An antibody approaching this site on a bacterial ubiquitin Mut7-C domain-containing protein has a mixed surface to satisfy. A strand offers backbone hydrogen bonds, leucine and isoleucine offer greasy patches, and nearby glutamates are costly to bury without polar partners.

The target sequence, possibly one domain of the protein, is: MINVTVKLSADLRRYRPALKIDESLPLSVPEETTLLELLSGILQIPAHAIAIPIVNGVKCKLNQKLAEGDQVAFWPPMAGG

The starting antibody Fv is: VH: QVQLVQSGAEVKKPGSSVKVSCKASGGSANLGLLSWVRQAPGQGLEWMGWIIALDGKTNYAQKFQGRVIITADESSNTAYMELNSLKSEDTAVYYCAKGVLLPDPSSGKYYFVPFAIWGQGTMVTVSS VL: DIVLTQTPLSLPVSLGDQASISCRSSQSLLSSDGNSDLHWYLQKPGQSPKLLIYKASTRLSGVPDRFSGSGSGTDFTLKISRVEAEDLGVYFCSQGPSILSLTFGAGTKLELK

Modelled complex:
Amino acid sequence: MINVTVKLSADLRRYRPALKIDESLPLSVPEETTLLELLSGILQIPAHAIAIPIVNGVKCKLNQKLAEGDQVAFWPPMAGG
Amino acid sequence: QVQLVQSGAEVKKPGSSVKVSCKASGGSANLGLLSWVRQAPGQGLEWMGWIIALDGKTNYAQKFQGRVIITADESSNTAYMELNSLKSEDTAVYYCAKGVLLPDPSSGKYYFVPFAIWGQGTMVTVSS
Amino acid sequence: DIVLTQTPLSLPVSLGDQASISCRSSQSLLSSDGNSDLHWYLQKPGQSPKLLIYKASTRLSGVPDRFSGSGSGTDFTLKISRVEAEDLGVYFCSQGPSILSLTFGAGTKLELK
């Protein structure tokens, strides 16, 4: 198991309604878990709800494996430019 | 409370295929990361693979690679496991099992447990 | 690959006895936070498995306190302080520290003498 924290920004909190504004989810997940498996499998958030996955302040791809201590943030699509 | 309800028992001939369904119901039911696990009569539990229902990504145990196909229909909250080229040793009860985030009161963390909620099982008998 | 070895394979008891079931892992299941990724299930006759204990020692909500899990790393124990008829069945341990590899022990059948 590896330990990560997840922030759900803006409207993504609708998938975790009990989560307070600015509150992070501390999670323990299996080793080899990718961002996609965390997002869609574990958190049950559809991938099309995400525009920007960020790990430790860096934009990442959903196939990236998580590492111990990773700080993950998911951001929804922004309307227009 | 989420419940997993599976399709009924099947009797199949060697060389044929079987497709077992697993439907999530109750509350805010979602399949999430869903595994298939089988149990031959009098034997232990054997993990076959999982699917991420929302996007269709799968991971199969090496033993079943090439014979098993796991799919999901998120609009109906139903997953399917198809096992091809059946042999008599495939006679087993087939279970679906859903992963869940469970709380740890001592740390405030949530832990993912991959086999937290189980379907009732589907007996598949392969005989000539 | 991680192998889980359960002992005994069969445990005959009388109602009211203490029961102790062992699960040994071929590799350490210890994570960096001090928890071990080992889970215990009961499969009652004719039923599907049901989760009892996760992370070696945490009881799932609704599981009676006569069930206790202990151990860390490679050696784990499930104890039942006073066996009741509803506790009879097959107990499995499982582990999945990697999402790519999920395994179960062979089971321990708790049955009446």
């Amino acid at each position: 198991m590896i330990n990560v924290t997840v922030k759900l920004s803006a409207d993504l909190r609708r998938y975790r309604p009990a989560l307070k504004i600015d509150e992070s989810l501390p999670l323990s997940v299996p080793e080899e878990t990718t961002l996609l498996e965390l997002l869609s499998g574990i958190l049950q958030i559809p991938a099309h709800a995400i525009a920007i996955p960020i790990v430790n302040g860096v934009k990442c791809k959903l196939n990236q494996k998580l590492a111990e201590g990773d700080q993950v943030a998911f951001w929804p699509p922004m309307a227009g430019g | 409370q989420v419940q997993l309800v599976q399709s009924g028992a099947e009797v199949k001939k060697p060389g044929s295929s079987v497709k077992v369904s697993c439907k999530a119901s109750g509350g805010s039911a979602n399949l999430g990361l869903l595994s298939w696990v089988r149990q031959a009569p009098g034997q232990g539990l054997e993990w076959m693979g999982w699917i991420i229902a929302l996007d269709g990504k799968t991971n199969y145990a090496q033993k079943f690679q090439g014979r098993v196909i796991i799919t999901a229909d998120e609009s109906s909250n139903t997953a399917y496991m198809e096992l091809n080229s059946l042999k008599s040793e495939d006679t087993a009860v087939y279970y679906c099992a859903k992963g869940v985030l469970l709380p740890d009161p001592s740390s405030g963390k949530y832990y993912f447990v991959p086999f937290a909620i189980w379907g009732q099982g589907t007996m598949v008998t392969v005989s000539s | 690959d991680i192998v889980l070895t359960q002992t005994p394979l069969s445990l005959p008891v009388s109602l009211g006895d203490q029961a102790s079931i062992s699960c040994r892992s071929s590799q350490s299941l210890l994570s960096s936070d001090g928890n071990s990724d080992l889970h215990w299930y009961l499969q009652k006759p004719g039923q599907s498995p049901k989760l009892l204990i996760y992370k070696a020692s945490t009881r799932l909500s609704g599981v009676p306190d006569r069930f206790s899990g202990s151990g860390s790393g490679t050696d784990f124990t499930l104890k039942i302080s006073r066996v009741e008829a509803e506790d009879l069945g097959v107990y499995f341990c499982s582990q999945g520290p990697s999402i790519l590899s999920l395994t179960f022990g062979a089971g321990t059948k708790l049955e009446l003498k």

Numbering runs sequentially along each chain, and antibody residues are marked heavy or light. All structures here are computed, and every gain, loss or tie is an estimate rather than a measurement.

At the start, heavy CDR-H3 pairs with the target strand at Pro26 and Ser28, CDR-H2 covers the helix around Glu37, and the light chain meets the N-terminus and the Glu31 loop. Each step modifies the best design so far, called the parent.

## Step 1: Heavy 52 and 112

What happens when heavy I52N + F112T makes two hydrophobic residues polar? Heavy Ile52 rests against target Glu37, Ser40 and Gly41, while heavy Phe112 covers Pro30 and Ile42 and pairs its backbone with Ser28.

The variant is far inferior by the score, and the model cannot place it reliably. Threonine would leave much of the ring's hydrophobic patch uncovered, a plausible cause, though the two substitutions are not separated here.

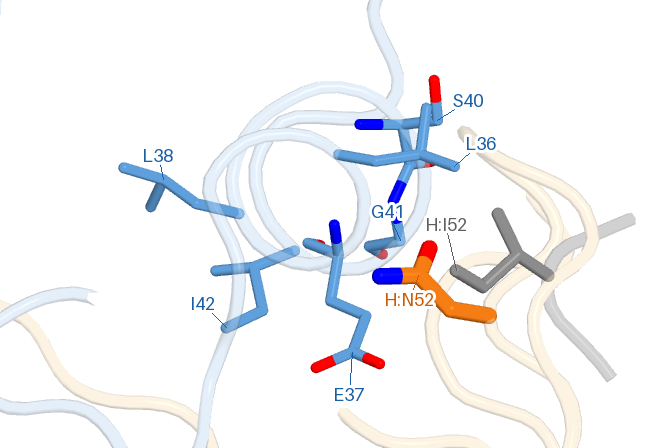
Heavy I52N, overlaid on the parent's pose near target Glu37, Ser40 and Gly41, with the old side chain gray, the new one orange and target residues blue. In every panel, a dashed line is a polar contact in that particular model; the text follows the consensus of the predictions, so the two can differ.

## Step 2: Heavy 101 and 110

How does CDR-H3 respond to heavy L101F + Y110H? Heavy Leu101 sits against target Leu27 and Ile42. Heavy Tyr110 touches Leu25 and makes backbone hydrogen bonds with Pro26 and Ser28.

The modelled interface deteriorates sharply, leaving no dependable pose. Phenylalanine may crowd the space that leucine fills, or histidine may be a poor partner for target Leu25.

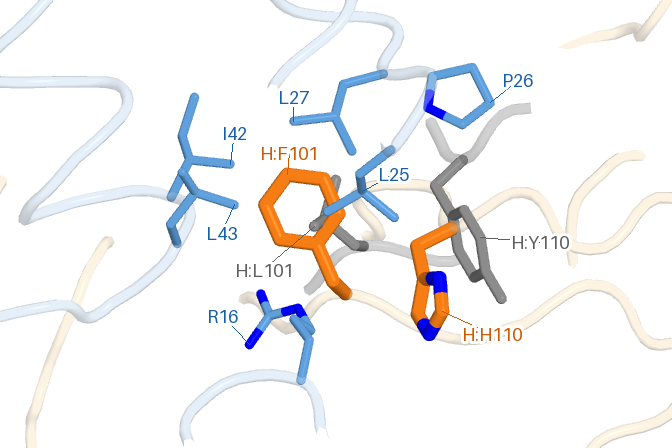
Heavy L101F + Y110H beside target Leu25, Pro26, Leu27 and Ile42.

## Step 3: Heavy 52 and light 37

What does heavy I52R + light D37I do? Heavy Ile52 lies on the target helix at Glu37, Ser40 and Gly41, and light Asp37 touches target Met1.

By the score, this design is far inferior, and its placement is uncertain. Although arginine complements glutamate in charge, it may be too long for a position so close to the helix. The loss of the light-chain aspartate could also be responsible.

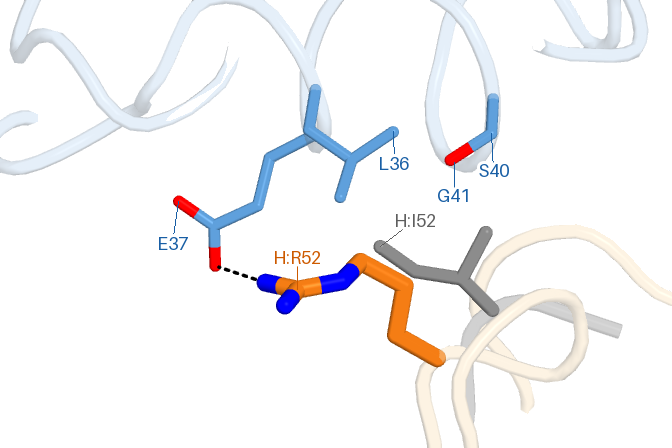
Heavy I52R with target Leu36, Glu37, Ser40 and Gly41.

## Step 4: Heavy 110 and 111

How do two neighboring tyrosines respond to heavy Y110I + Y111F? Heavy Tyr110 pairs with the target strand and reaches Leu25, while heavy Tyr111 leans on Ser28.

The modelled interface deteriorates. Heavy Ile110 keeps the backbone bonds but touches target Leu27 instead of Leu25, and heavy Lys109 loses contact with Pro26. Heavy Phe111 still meets Ser28. The altered fit around heavy 110 is the likelier cause, suggesting that backbone pairing alone does not make up for the ring.

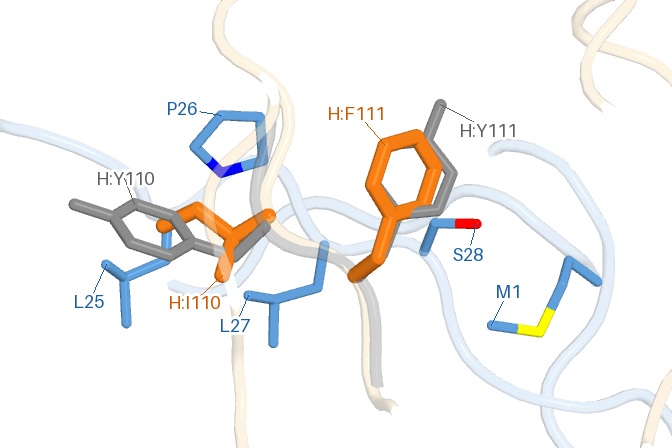
Heavy Y110I + Y111F along target Leu25, Pro26, Leu27 and Ser28.

## Step 5: Heavy 108 and light 99

What follows from heavy G108T + light I99L? Heavy Gly108 only grazes target Pro26. Light Ile99 touches Pro30, Glu32 and Glu37 and shares a backbone hydrogen bond with Glu31.

This variant is superior by the score and becomes the parent. Heavy Thr108 remains at the fringe of target Pro26, and light Leu99 retains only the Pro30 contact. The contacts do not explain the gain, and neither substitution can claim it alone.

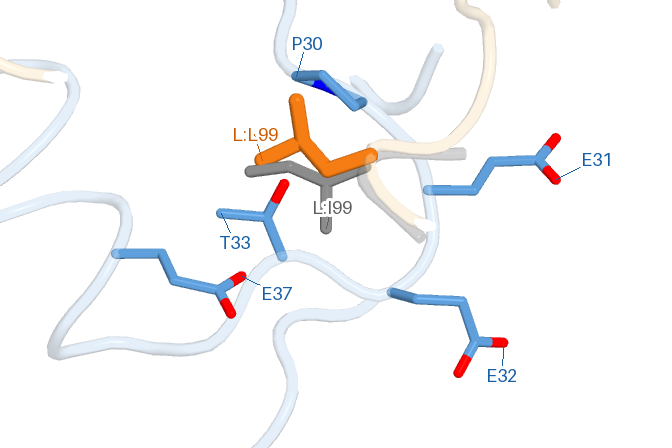
Light I99L near target Pro30, Glu31, Glu32 and Glu37.

## Step 6: Heavy 52 and 55

How does CDR-H2 fare with heavy I52N + D55Y? Heavy Ile52 presents a nonpolar surface to target Glu37, Ser40 and Gly41, and heavy Asp55 lies against Leu36.

The modelled interface improves, and both substitutions are carried forward. Heavy Asn52 hydrogen-bonds to target Glu37, Ser40 and the backbone of Leu36, while heavy Tyr55 takes over the Leu36 contact. Light Leu99 gains a backbone bond to Glu31, although heavy Leu54 loses Ile45 and Pro46.

Better polar pairing may help, as may removing a negative charge near target Glu37. Since asparagine is tolerated here, suspicion for step 1 shifts toward heavy F112T.

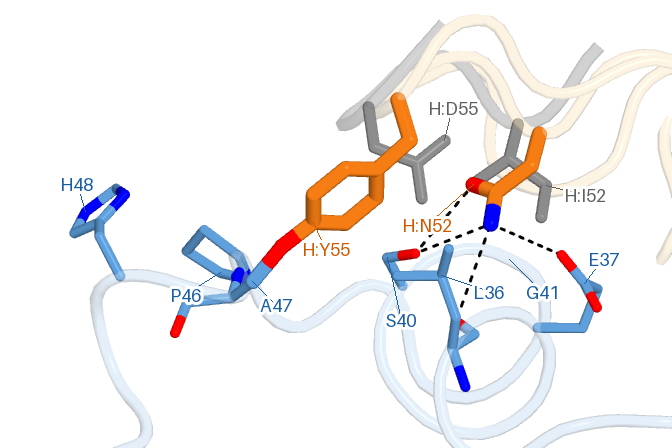
Heavy I52N + D55Y beside target Leu36, Glu37, Ser40 and Gly41.

## Step 7: Heavy 33 and 57

What does added positive charge do in heavy L33K + K57R? Heavy Leu33 touches target Gly41 and bonds to its backbone, while heavy Lys57 forms a salt bridge with Glu37.

The result is far inferior by the score. Both new residues form salt bridges with target Glu37, and the Gly41 contacts survive. However, heavy Trp50 loses Glu37, and heavy Asn52 loses its bond to Leu36. Crowding two cations around one carboxylate may disturb the surrounding fit, and partly burying lysine could add a desolvation cost.

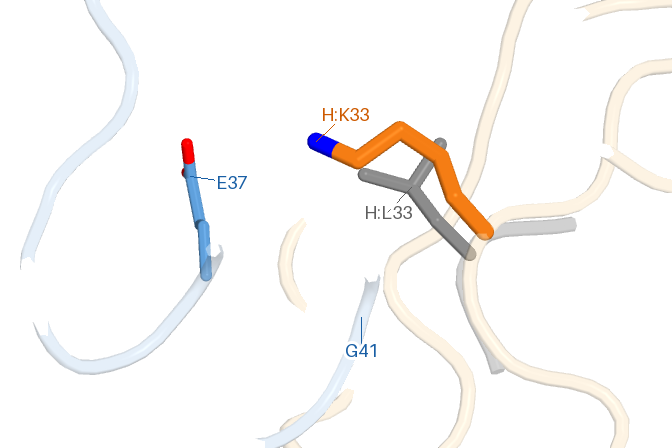
Heavy L33K with target Glu37 and Gly41.

## Step 8: Heavy 111 and light 33

Where does heavy Y111R + light D33N lead? In the parent, heavy Tyr111 touches target Met1 and Ser28, and light Asp33 rests against Asn3.

The modelled interface deteriorates. Heavy Arg111 keeps the tyrosine's partners and light Asn33 adds hydrogen bonds to target Asn3 and Ser28, but heavy Lys109 loses Leu27. Together the substitutions make this region more positive, which may be unfavorable near the target's N-terminus. The extra hydrogen bonds evidently do not compensate.

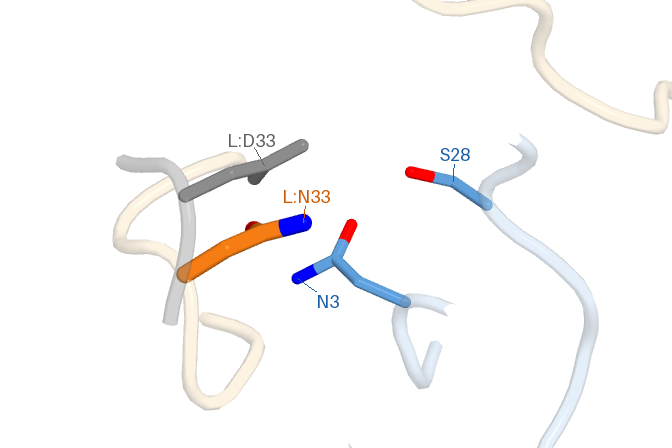
Light D33N with target Asn3 and Ser28.

## Step 9: Heavy 101

What does heavy L101F do by itself? The parent's leucine nestles against target Leu27 and Ile42.

Alone, it is far inferior by the score, and no trustworthy pose emerges. Both side chains are hydrophobic, so shape is the likely problem: a broad, rigid ring may not fit between strand and helix. This substitution could also account for step 2, leaving the effect of heavy Y110H unresolved.

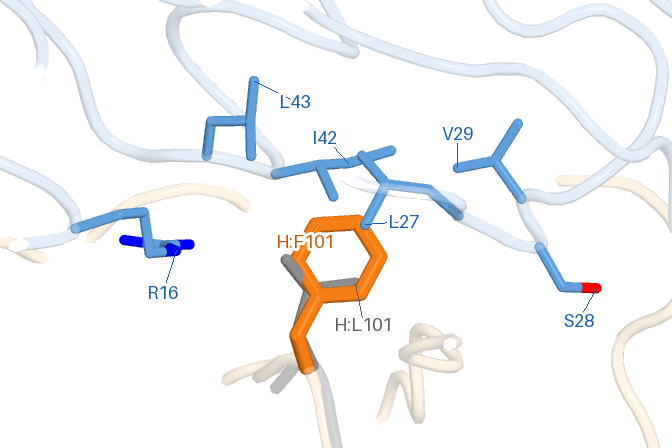
Heavy L101F among target Leu27, Val29, Ile42 and Leu43.

## Step 10: Light 97

How does CDR-L3 take light P97R? Light Pro97 makes backbone hydrogen bonds with target Met1 and Glu31.

The modelled interface improves, making this the new parent. Light Arg97 gives up the Met1 bond, keeps the Glu31 bond, and lays its side chain along that glutamate to form a salt bridge. The charge pair is the visible change, but release from proline's constrained backbone could explain the gain just as well.

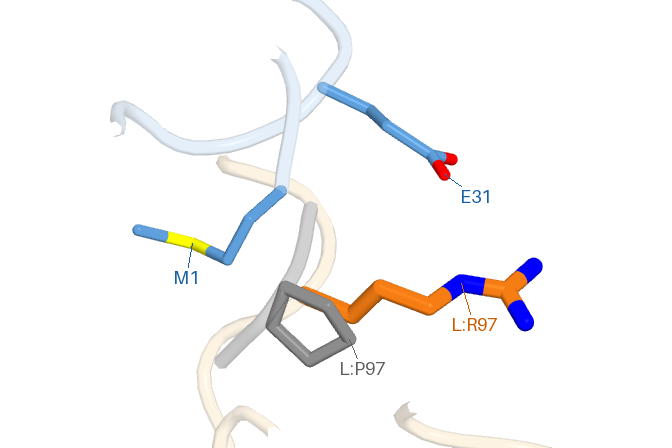
Light P97R near target Met1 and Glu31.

## Step 11: Heavy 52 and light 32

How much do the polar groups removed by heavy N52G + light S32I matter? Heavy Asn52 hydrogen-bonds to target Glu37, Ser40 and the backbone of Leu36 and Gly41. Light Ser32 bonds to Asn3 and Glu68.

The variant is about level by the score, so the parent stays. Heavy Gly52 has no persistent target contact, and light Ile32 simply touches Glu68. Heavy Tyr55 now hydrogen-bonds to Glu37 and contacts Ser40, which may compensate for the missing asparagine.

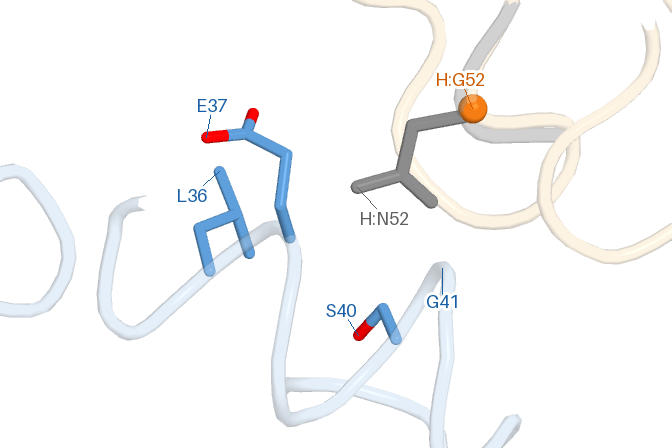
Heavy N52G beside target Leu36, Glu37, Ser40 and Gly41.

## Step 12: Heavy 55 and 111

What comes of trading rings for amides in heavy Y55Q + Y111N? Heavy Tyr55 lies against target Leu36, and heavy Tyr111 against Ser28.

The modelled interface holds steady, and the parent is kept. Heavy Gln55 preserves the Leu36 contact, while heavy Asn111 scarcely reaches Ser28. Light Lys55 picks up a hydrogen bond to Ser28, and light Arg97 a backbone bond to Met1. Neither ring appears essential, perhaps because neighbors can step in.

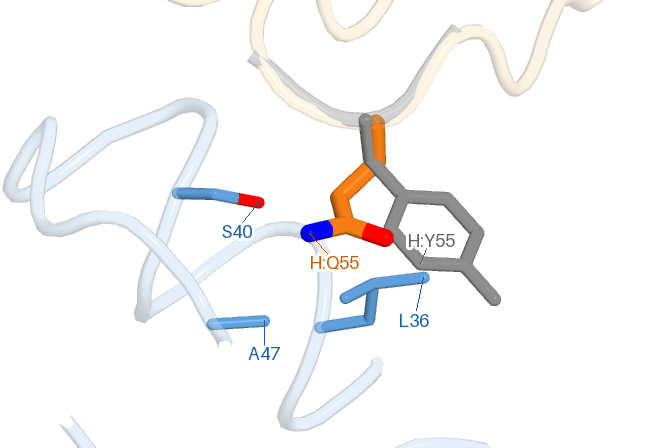
Heavy Y55Q with target Leu36, Ser40 and Ala47.

## Step 13: Heavy 30 and light 100

How does the rim respond to heavy N30D + light L100N? Heavy Asn30 touches target Gln44, and light Leu100 touches Glu32.

The score shows no real change, and neither substitution is kept. Both new residues retain those partners, and heavy Leu54 regains target Ile45. These positions are probably exposed enough to accept different chemistry.

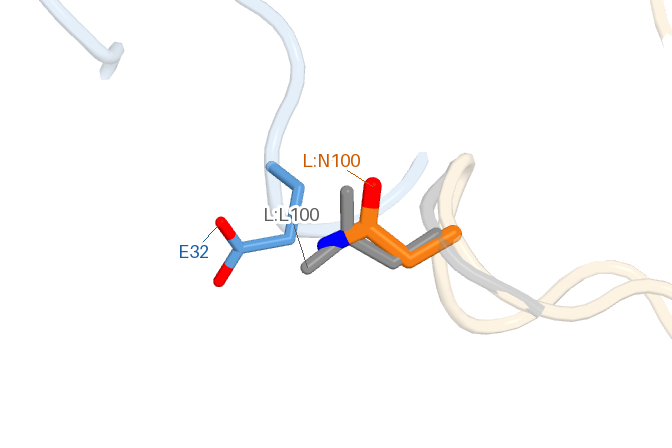
Light L100N next to target Glu32.

## Step 14: Light 97, aliphatic

What happens when light R97L removes the charge? Light Arg97 meets target Glu31 through a backbone bond, side-chain packing and a salt bridge.

Leucine is neither superior nor inferior by the score, so arginine stays. Light Leu97 keeps the backbone bond and touches target Met1. The salt bridge appears dispensable, which favors proline removal as the explanation for step 10.

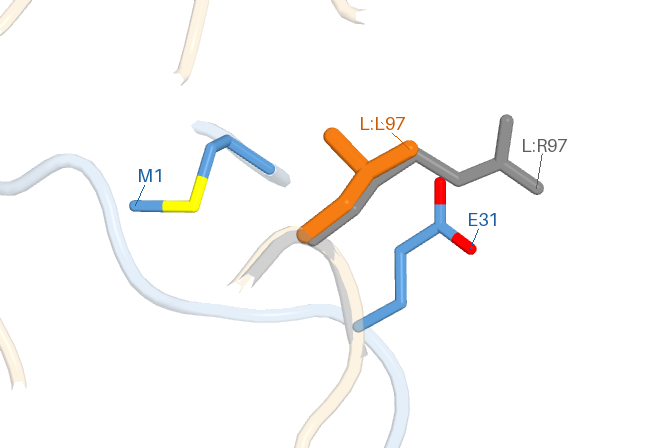
Light R97L near target Met1 and Glu31.

## Step 15: Light 97, aromatic

How does a ring compare in light R97F? The substitution again replaces the arginine paired with target Glu31.

The modelled interface is essentially unchanged, as is the parent. Light Phe97 lies along target Glu31 and keeps the backbone bond, while light Ser31 gains a contact with Met1. This position seems to accept quite different side chains while that bond persists.

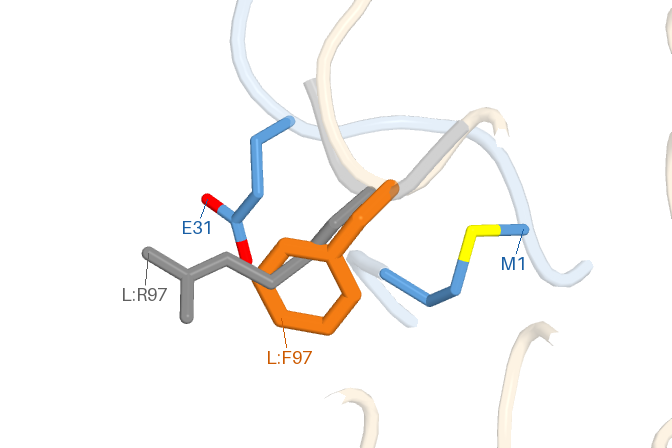
Light R97F near target Met1 and Glu31.

## Step 16: Heavy 109

Does heavy K109R make a difference? Heavy Lys109 hydrogen-bonds to target Asn3 and stretches across Pro26 and Leu27.

The two designs are about equal by the score, and lysine is retained. Heavy Arg109 touches the same residues but bonds to the backbone of target Leu27 instead of to Asn3. Light Ser31 also loses its Asn3 bond. These shifts apparently balance out.

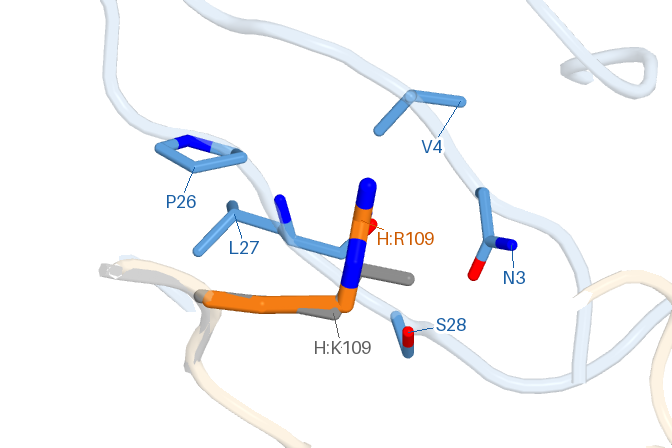
Heavy K109R with target Asn3, Pro26 and Leu27.

## Step 17: Light 97 and 99

What is the effect of light R97K + L99I? Light Arg97 forms its salt bridge with target Glu31. Light Leu99 touches Pro30, Thr33 and Glu37 and bonds to the Glu31 backbone.

The modelled interface neither improves nor deteriorates appreciably, so the parent remains. Light Lys97 lies along target Glu31 without a salt bridge, light Ile99 adds a Glu32 contact, and both backbone bonds survive. Isoleucine's comparable showing suggests that leucine need not have been the source of the gain in step 5.

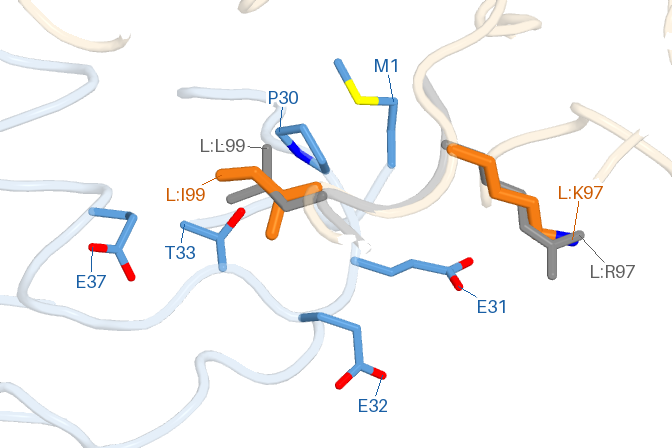
Light R97K + L99I near target Pro30, Glu31, Glu32 and Glu37.

## What this target wants

The best design comes from step 10 and carries heavy I52N + D55Y + G108T with light P97R + I99L. It is far superior to the start by the score, with a confidently predicted interface.

Its sequence is: VH: QVQLVQSGAEVKKPGSSVKVSCKASGGSANLGLLSWVRQAPGQGLEWMGWINALYGKTNYAQKFQGRVIITADESSNTAYMELNSLKSEDTAVYYCAKGVLLPDPSSTKYYFVPFAIWGQGTMVTVSS VL: DIVLTQTPLSLPVSLGDQASISCRSSQSLLSSDGNSDLHWYLQKPGQSPKLLIYKASTRLSGVPDRFSGSGSGTDFTLKISRVEAEDLGVYFCSQGRSLLSLTFGAGTKLELK

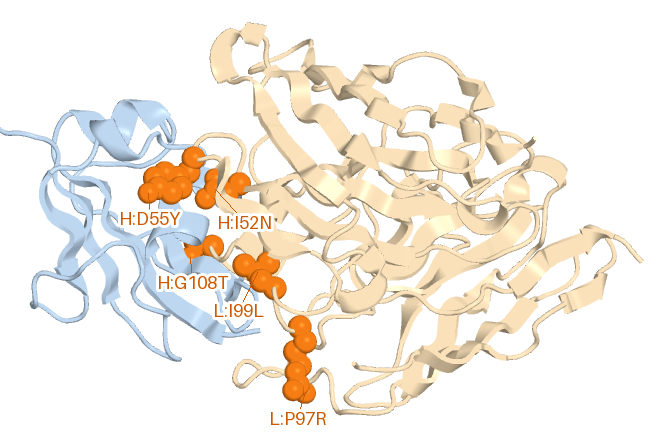
The final complex, with the target pale blue, the antibody pale orange and side chains that differ from the start shown as orange spheres.

The predictions favor a CDR-H3 that pairs with the target strand and covers the adjacent hydrophobic patch. The clearest preference is for leucine over phenylalanine at heavy 101, against target Leu27 and Ile42. Paired substitutions also argue, less directly, for keeping aromatic rings at heavy 110 and 112.

At the helix, the models favor a compact residue at heavy 52 and an uncharged one at heavy 55, with heavy Leu33 at target Gly41 and heavy Lys57 serving Glu37. At the Glu31 loop, they favor backbone hydrogen bonds from light 97 and 99. Arginine, lysine, leucine and phenylalanine all serve at light 97, where proline fares worse, and leucine or isoleucine suits light 99.

The predictions warn against extra bulk at heavy 101, probably also at heavy 52, and against crowding cations around target Glu37. A new salt bridge or hydrogen bond appears to be worth little if it disturbs the surrounding fit.